A nanobody against a DUF2513 domain-containing protein

A leucine sits one residue from the end of the target's chain, in a short strand that follows a helix. That strand and the neighbouring helices form the site addressed here by a 122-residue nanobody. The target is a DUF2513 domain-containing protein from Pseudomonadota. All structures and outcomes are computed rather than measured, with each effect reflecting how a predicted interface is rated.

Target sequence: MKRDLDLVRDLLLALEERHSGHIYPAKLKVAGRSGYEVSYHLAILEDAGFVRRPEVTITPGSVVSGRAIQQAGSSIRMTWQGHEFLDTVRDPEIWRKTKAGASKVGSVGVDLLWGLAKEYVRAEIKERLGISLE

Starting nanobody: QVQLQESGGGLVQAGGSLRLSCAASGNISGIRMMGWYRQAPGKERELVAGIFRGFGPAYADSVKGRFTISRDNAKNTVYLQMNSLKPEDTAVYYCAVSRRFLRSEDDADDYWGQGTQVTVSS

Predicted starting complex, target first:
């Protein structure tokens, strides 16, 4: 399945809208996207460190059902790094330029995306606001 | 809602210094930018200096090297130290905050102070 950069951003936006800090992936819906697409891109976001699963701690001597362990390990939340990335790419102009830049390099690695987005933020702030980030 | 309280303006001789303060209160979560705009008579309002979350400070070319923006995170206060002031720095200075890095036109994500007059006599 080919990575879809718009779905990467849309999933982070959807996670930010949650009042709860955690969500089961099956409850996370994006219009026009299959559950397979969503699951694949959530795995990409987890690999990038933008979402994570809570740690499950088993106290010695306690009885914890396999279902309770599986449910705790199945939920996801956005990390601090995910929030910082989303803030960088939130502006639609920045996002459009970031995608175009990634396309020229022929790579869609998350570190490259974030680095490009930061450079476009610097450039756009200079162009639109007349000030230089240092 | 966000409330901004500005202070520190006034009259100063060319070559002098002033320090502006802006304290932010209210619903300040999610602010991405805090900074200072100025508007001289007959001119459009321009961004002078800003602190952008996740980036360093930023300055207009006309003030770079003379003005320093800083933030006290504990007090949610941004300061503008203005040194080597010139008559062309004369303007009303406005504190501004935004929930976006790039301002959008007429939206609820931007908040402004009342403005403080800075006058630099030659």
């Amino acid at each position: 399945m080919k990575r879809d950069l718009d779905l990467v951003r849309d999933l982070l936006l959807a996670l930010e809208e949650r009042h709860s800090g955690h969500i089961y992936p099956a409850k996370l819906k994006v219009a026009g996207r299959s559950g397979y697409e969503v699951s694949y891109h959530l795995a990409i976001l987890e690999d990038a460190g933008f979402v994570r699963r809570p740690e499950v701690t088993i106290t010695p001597g306690s009885v914890v059902s396999g279902r309770a362990i599986q449910q705790a390990g199945s939920s996801i939340r956005m990390t601090w790094q995910g929030h910082e990335f989303l803030d960088t790419v939130r502006d639609p102009e920045i996002w459009r330029k970031t995608k175009a830049g990634a396309s020229k390099v022929g790579s869609v690695g998350v570190d490259l995306l974030w680095g490009l987005a930061k450079e476009y933020v610097r450039a756009e702030i200079k162009e639109r606001l007349g000030i230089s980030l240092e | 809602q966000v409330q901004l309280q500005e202070s520190g303006g006034g009259l100063v001789q060319a070559g002098g210094s002033l320090r502006l303060s802006c304290a932010a209160s209210g619903n300040i979560s999610g602010i991405r930018m805090m900074g200072w705009y100025r508007q001289a008579p007959g001119k459009e309002r321009e961004l002078v200096a800003g602190i952008f979350r996740g980036f360093g400070p930023a300055y207009a070319d006309s003030v770079k090297g003379r003005f320093t923006i800083s933030r006290d995170n504990a007090k949610n206060t941004v300061y503008l130290q203005m040194n080597s002031l010139k008559p062309e720095d004369t303007a009303v200075y406005y504190c501004a905050v935004s929930r976006r890095f790039l301002r959008s036109e007429d939206d609820a994500d931007d908040y402004w102070g009342q403005g403080t007059q800075v006058t630099v006599s030659s």

Residues are numbered sequentially along each chain, not by an antibody scheme. In the starting model, the nanobody's CDR2 lies along the target's terminal strand, including that leucine, L133. CDR1 and CDR3 meet the helices, and framework residue L47 rests against target L129 and I131. Every mutation is made in the nanobody, on the running best, which at first is the starting design.

1. F55N, in CDR2, ranks far lower than the starting design and is dropped. The phenylalanine lies among target K118, V121, R122 and L133, where the helix and the terminal strand come together. Valine, leucine and the aliphatic stems of the basic residues offer a largely nonpolar surface for a ring. Asparagine is short and polar, and probably cannot cover it. The variant has no reliably predicted binding mode, so this inference rests on the old contacts alone.

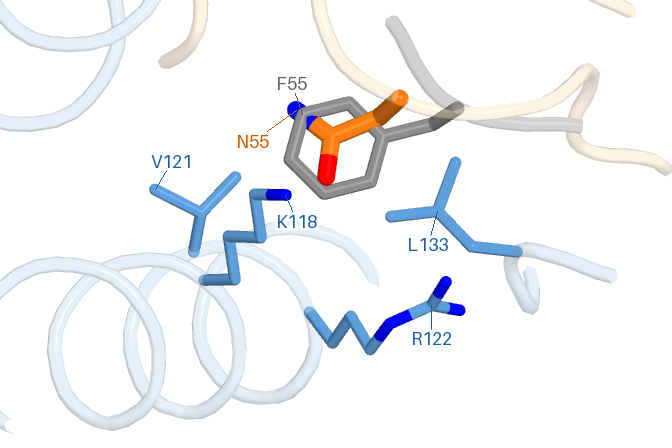
F55N is shown with target K118, V121, R122 and L133, with the old side chain gray, the new one orange and the target's residues blue, as in all the close-ups. Only one of the repeated predictions is pictured each time, with dashes for its possible hydrogen bonds; the text counts only contacts that most of the models share.

2. G56Y, at the next position in CDR2, also ranks much lower and is not kept. The glycine only grazes target L133 and E134, and with tyrosine the complex cannot be modelled with confidence. Sparse contact need not mean spare room. A ring here may crowd the target's strand, or the loop may need a backbone conformation that glycine adopts more easily than other residues.

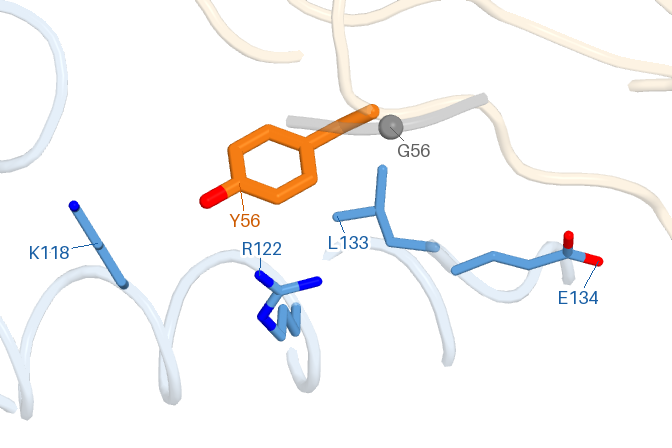
G56Y is shown with target K118, R122, L133 and E134, with the variant laid onto the earlier design's pose.

3. With G56F the design again ranks far lower, so the glycine stays. Its light touch on target L133 and E134 once more gives way to an uncertain placement. Phenylalanine is tyrosine without the hydroxyl, so that group is unlikely to have been the trouble. Bulk and the loss of glycine's flexibility both remain possible causes, and no smaller side chain is tried to tell them apart.

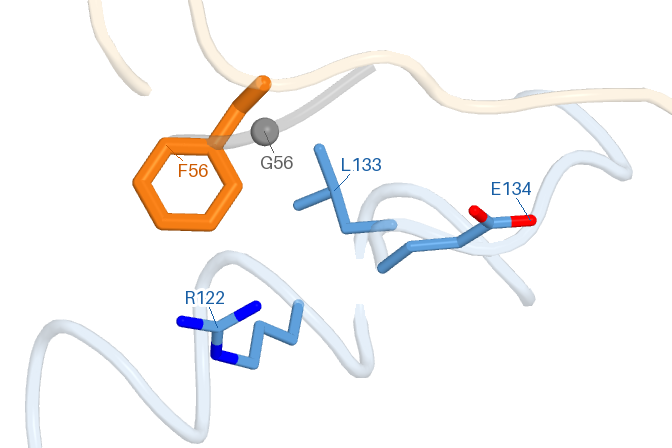
G56F, laid onto the earlier design's pose, appears beside target R122, L133 and E134.

4. Y59D, further along CDR2, ranks higher and becomes the running best. The tyrosine lies against target E134, and its backbone forms a hydrogen bond with the backbone of target S132. The aspartate keeps neither interaction and merely brushes I131 and S132. Nanobody F52 and A58 also lose their packing against I131. The contacts do not explain this gain, especially as it brings a negative charge near the target's acidic end. It suggests only that the tyrosine ring is dispensable.

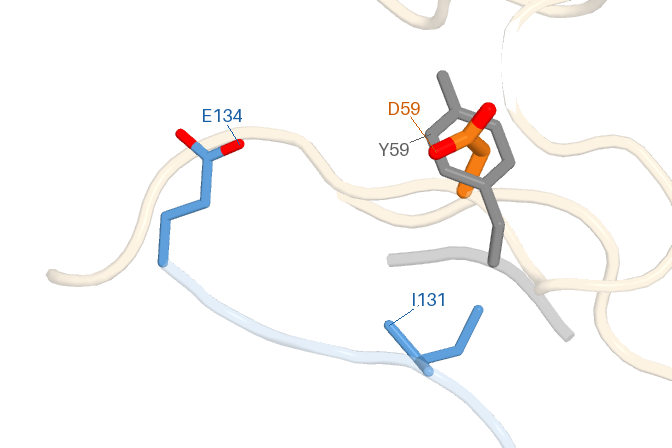
Y59D is shown with target I131 and E134.

5. F55R in CDR2 ranks far below the new running best and is discarded. In that design the phenylalanine touches target T88 as well as K118, V121, R122 and L133, while the arginine variant yields no dependable arrangement. Arginine has length enough, but it brings a positive charge toward K118 and R122 and replaces a compact nonpolar ring with a flexible chain. Either could be costly, though the asparagine result shows that this position can suffer without any added charge.

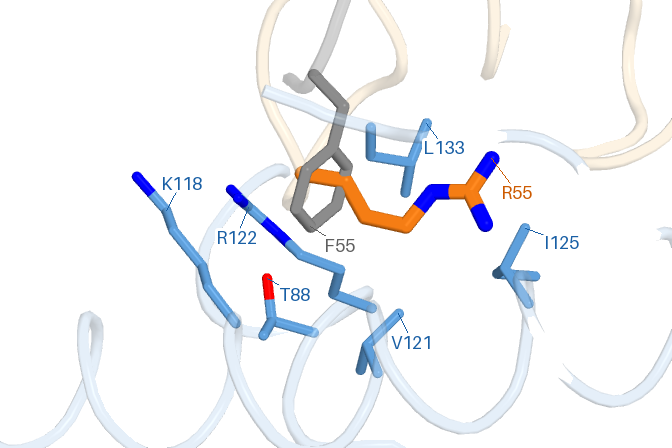
F55R appears among target T88, K118, V121, R122, I125 and L133.

6. F101S, in CDR3, ranks lower and is set aside. The phenylalanine rests against target D87, whereas the serine makes only glancing contact with R90. Nearby, nanobody L102 gains contact with target V121, and nanobody R103 settles against target D91 and forms a salt bridge with it. These additions evidently do not compensate. A large side chain at 101 probably covers the helical surface, or supports the loop, in a way that serine cannot.

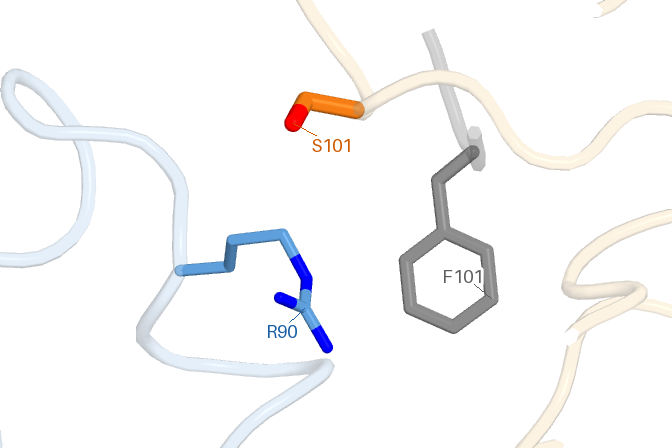
F101S is shown with target R90, with the old binder laid onto the new pose.

7. F52Y, in CDR2, gives a lower-ranking design, and phenylalanine is retained. The original ring contacts target I125, L129 and L133, a wholly hydrophobic group. Tyrosine keeps I125 and L133 but loses L129. Elsewhere, nanobody L102 gains contact with target D91, and nanobody R32 loses a salt bridge to target E16. The likely local problem is the hydroxyl, which needs both space and a polar partner and would find no such partner among these side chains.

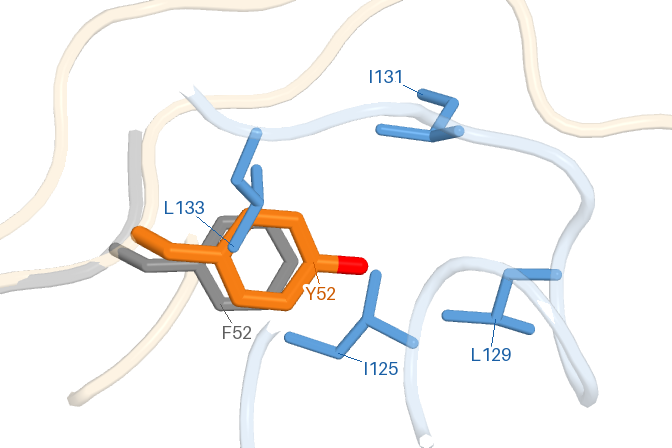
F52Y is shown with target I125, L129, I131 and L133.

8. The CDR2 mutation F55I ranks far lower and is not carried forward. The ring's contacts with target T88, K118, V121, R122 and L133 are replaced by no trustworthy model of the complex. Isoleucine is nonpolar, so hydrophobicity alone does not seem to satisfy this position. It is shorter than phenylalanine and branches close to the backbone, which suggests that the reach and flat shape of the ring matter.

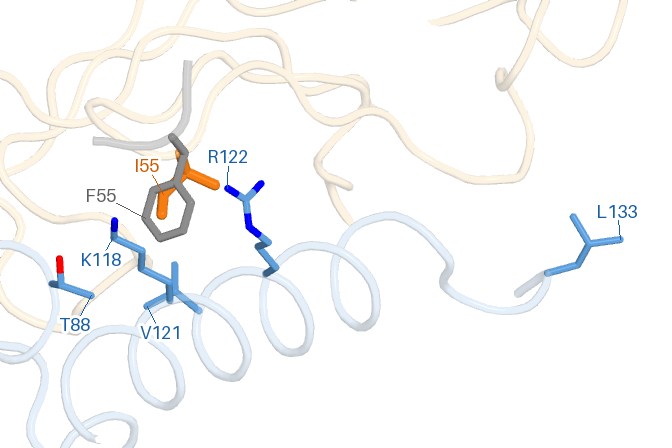
F55I appears with target T88, K118, V121, R122 and L133.

9. F55Y ranks lower too, though by less than the other mutations at this position, and the running best is unchanged. Tyrosine holds on to target V121 and L133 and forms a hydrogen bond to the backbone of K118, but the packing against T88, K118 and R122 is gone. Nanobody R53 also gains a salt bridge to target E84. Keeping an aromatic ring apparently preserves the binding mode, while the new polar contacts seem not to repay the lost nonpolar ones.

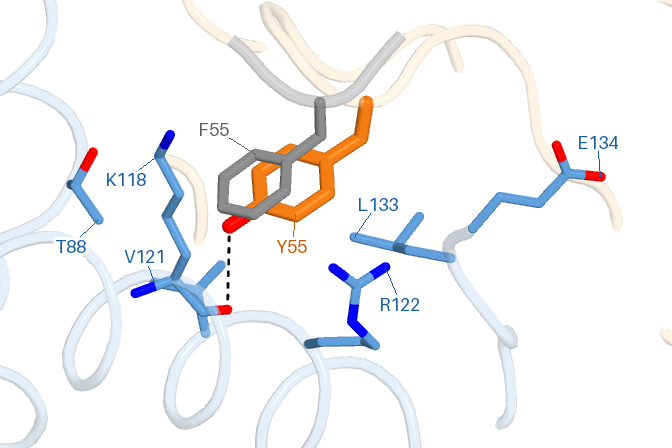
F55Y is shown with target T88, K118, V121, R122, L133 and E134.

10. F101Y, in CDR3, ranks about level with the running best and is not adopted. The phenylalanine contacts target D87, and the tyrosine lies against V121 instead. Nanobody L102 picks up target D91, while nanobody R53 loses a salt bridge to D87. Serine and tyrosine both give up the ring's contact with D87, yet only serine ranks lower. Having a ring here therefore seems to matter more than which target residue it touches.

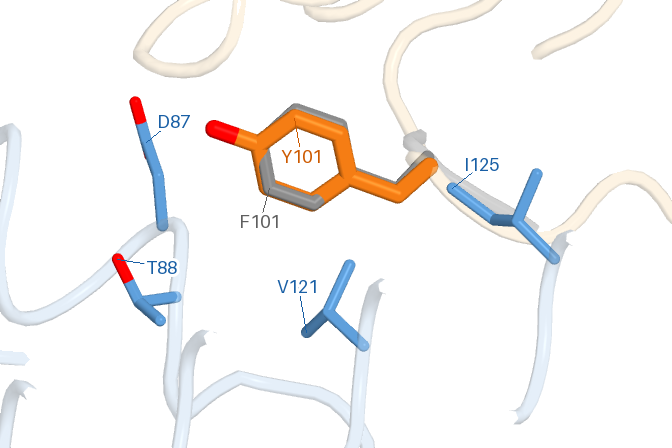
F101Y appears with target D87, T88, V121 and I125.

11. D109F, later in CDR3, leaves the ranking essentially unchanged, and the aspartate stays. Neither side chain makes a consistent contact with the target. Exchanging a charge for a large hydrophobic ring is a drastic chemical change, but it presumably happens too far from the target to matter to the interface.

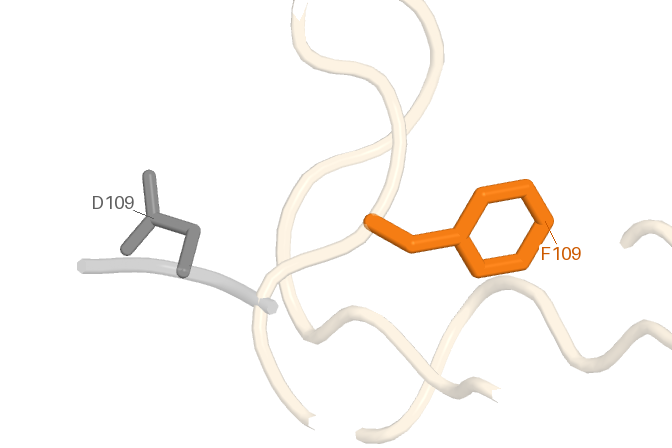
D109F is shown with the old binder laid onto the new pose and no target residue close enough to be drawn.

12. G54H, in CDR2, ranks lower and is dropped. The glycine just skims target E84, and histidine might in principle pair with that carboxylate, but the variant's placement is too uncertain to show any such contact. Position 54 flanks F55 on the side opposite G56. As there, a ring may crowd the interface or disturb the turn that presents the phenylalanine.

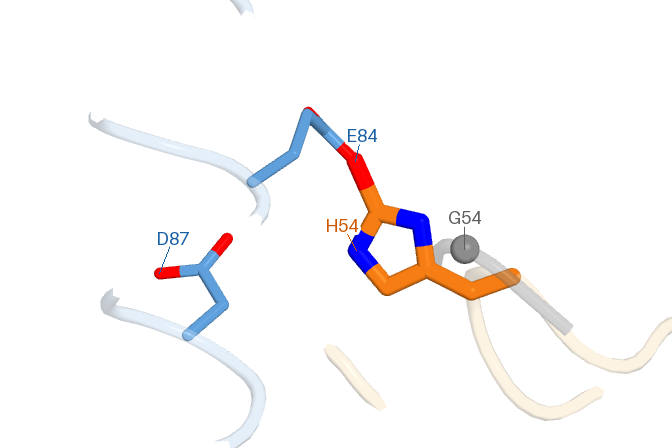
G54H is shown with target E84 and D87.

13. D59R, in CDR2, ranks higher and takes over as the running best. Where aspartate only brushes target I131 and S132, arginine restores the backbone hydrogen bond with S132 and adds a salt bridge to E134. Nanobody F52 exchanges target L133 for I131. Nanobody R32 and R53 both gain salt bridges to target E84, and R32 leaves its partner E16 and its similarly charged neighbour R90. A long, positive side chain suits the target's terminal glutamate and plausibly helps secure the strand pairing. Charge cannot be the whole story, however, since aspartate outranks tyrosine here.

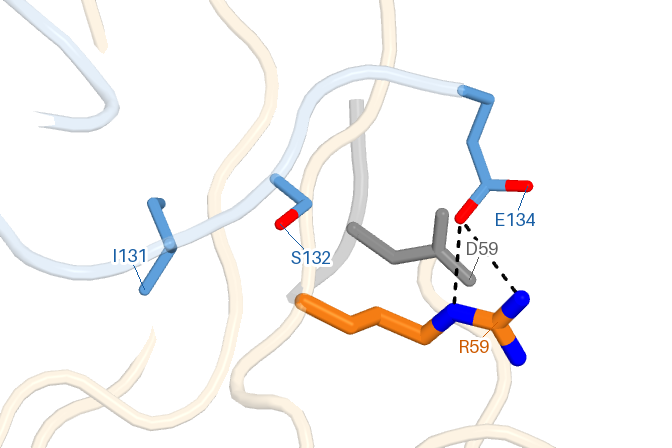
D59R appears with target I131, S132 and E134.

14. R100D, in CDR3, ranks below the running best, so arginine remains. That arginine lies against target R90 despite their shared positive charge, and reversing the charge might seem helpful. The short aspartate, however, makes no lasting contact with the target. Nanobody R32 and R53 lose their salt bridges to E84, and R32 comes close to R90 again. Nanobody F101 moves from D87 to I125, and L102 gains V121. The arginine's packing, or its influence on the neighbouring loops, may be worth more than the repulsion costs.

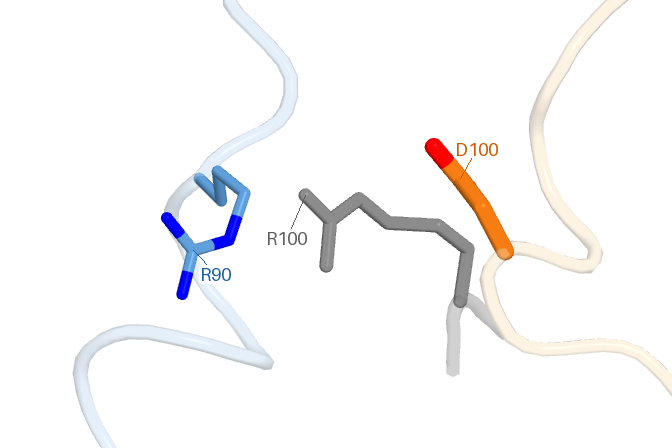
R100D is shown with target R90.

15. R32K, in CDR1, ranks higher and is carried forward as the running best. Lysine does what arginine did, forming salt bridges with target E84 and D87 and lying against D87. The only other change is that nanobody R53 loses its bridge to E84. Both residues suit this acidic stretch of helix, and the contacts do not reveal why lysine is preferred. Its smaller charged tip may simply fit more easily.

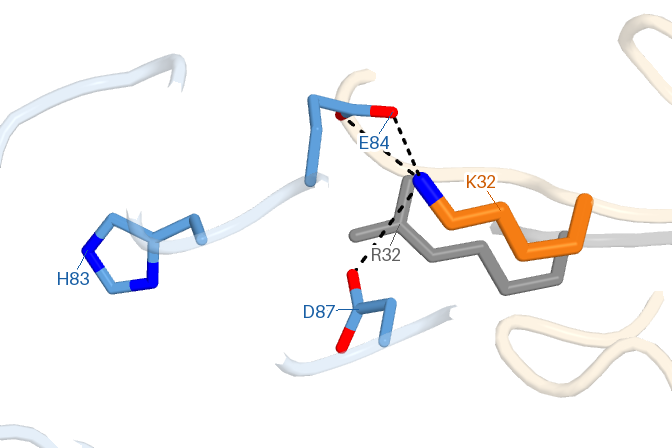
R32K appears with target H83, E84 and D87.

16. L102E, in CDR3, ranks far lower and is not kept. The leucine nestles among target D91, I94, E124, I125, R128 and L129, and with glutamate no convincing complex is predicted. Although R128 offers a possible partner, the carboxylate would also have to sit near the acidic D91 and E124 and against nonpolar side chains. The charged rim of this pocket probably matters less than its hydrophobic lining.

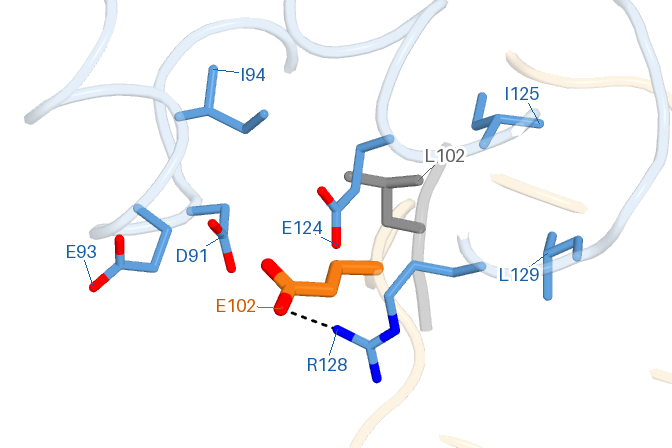
L102E is shown with target D91, E93, I94, E124, I125, R128 and L129.

The best design overall comes from variant 15 and carries R32K and Y59R, the latter reached by way of aspartate. It ranks far higher than the start, although its predicted interface is only moderately confident.

Final nanobody: QVQLQESGGGLVQAGGSLRLSCAASGNISGIKMMGWYRQAPGKERELVAGIFRGFGPARADSVKGRFTISRDNAKNTVYLQMNSLKPEDTAVYYCAVSRRFLRSEDDADDYWGQGTQVTVSS

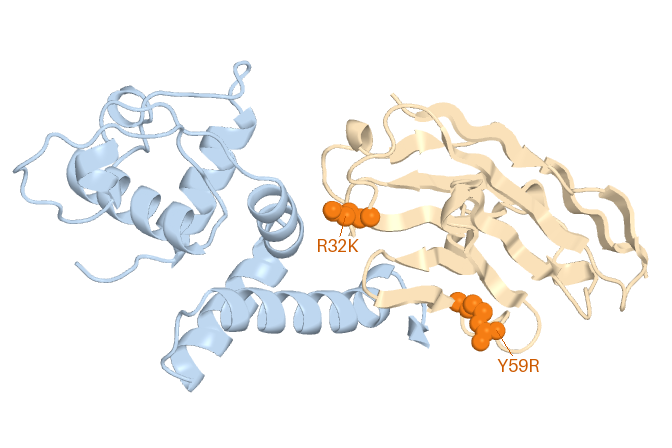
The whole final complex is shown with the target pale blue, the binder pale orange and the side chains that differ from the start as orange spheres.

For this target, the predictions favor a hydrophobic core with charged partners at its edges. Nanobody F55 covers target K118, V121, R122 and L133, and F52 meets I125, L129 and I131, with phenylalanine preferred to tyrosine at both. L102 supplies a nonpolar side chain for the pocket around target I94, I125 and L129, while position 101 accepts either phenylalanine or tyrosine. At the edges, the models favor lysine at 32 for target E84 and D87, and arginine at 59 for E134, alongside backbone pairing with the terminal strand. Nanobody L47, P57, A58 and D61 also make contacts, the last a salt bridge with target K126, but they are untested.

The predictions argue against nonaromatic residues at 55, rings in place of G54 or G56, serine at 101, and acidic residues at 100 or 102. A ring at 109, away from the target, brings no predicted benefit.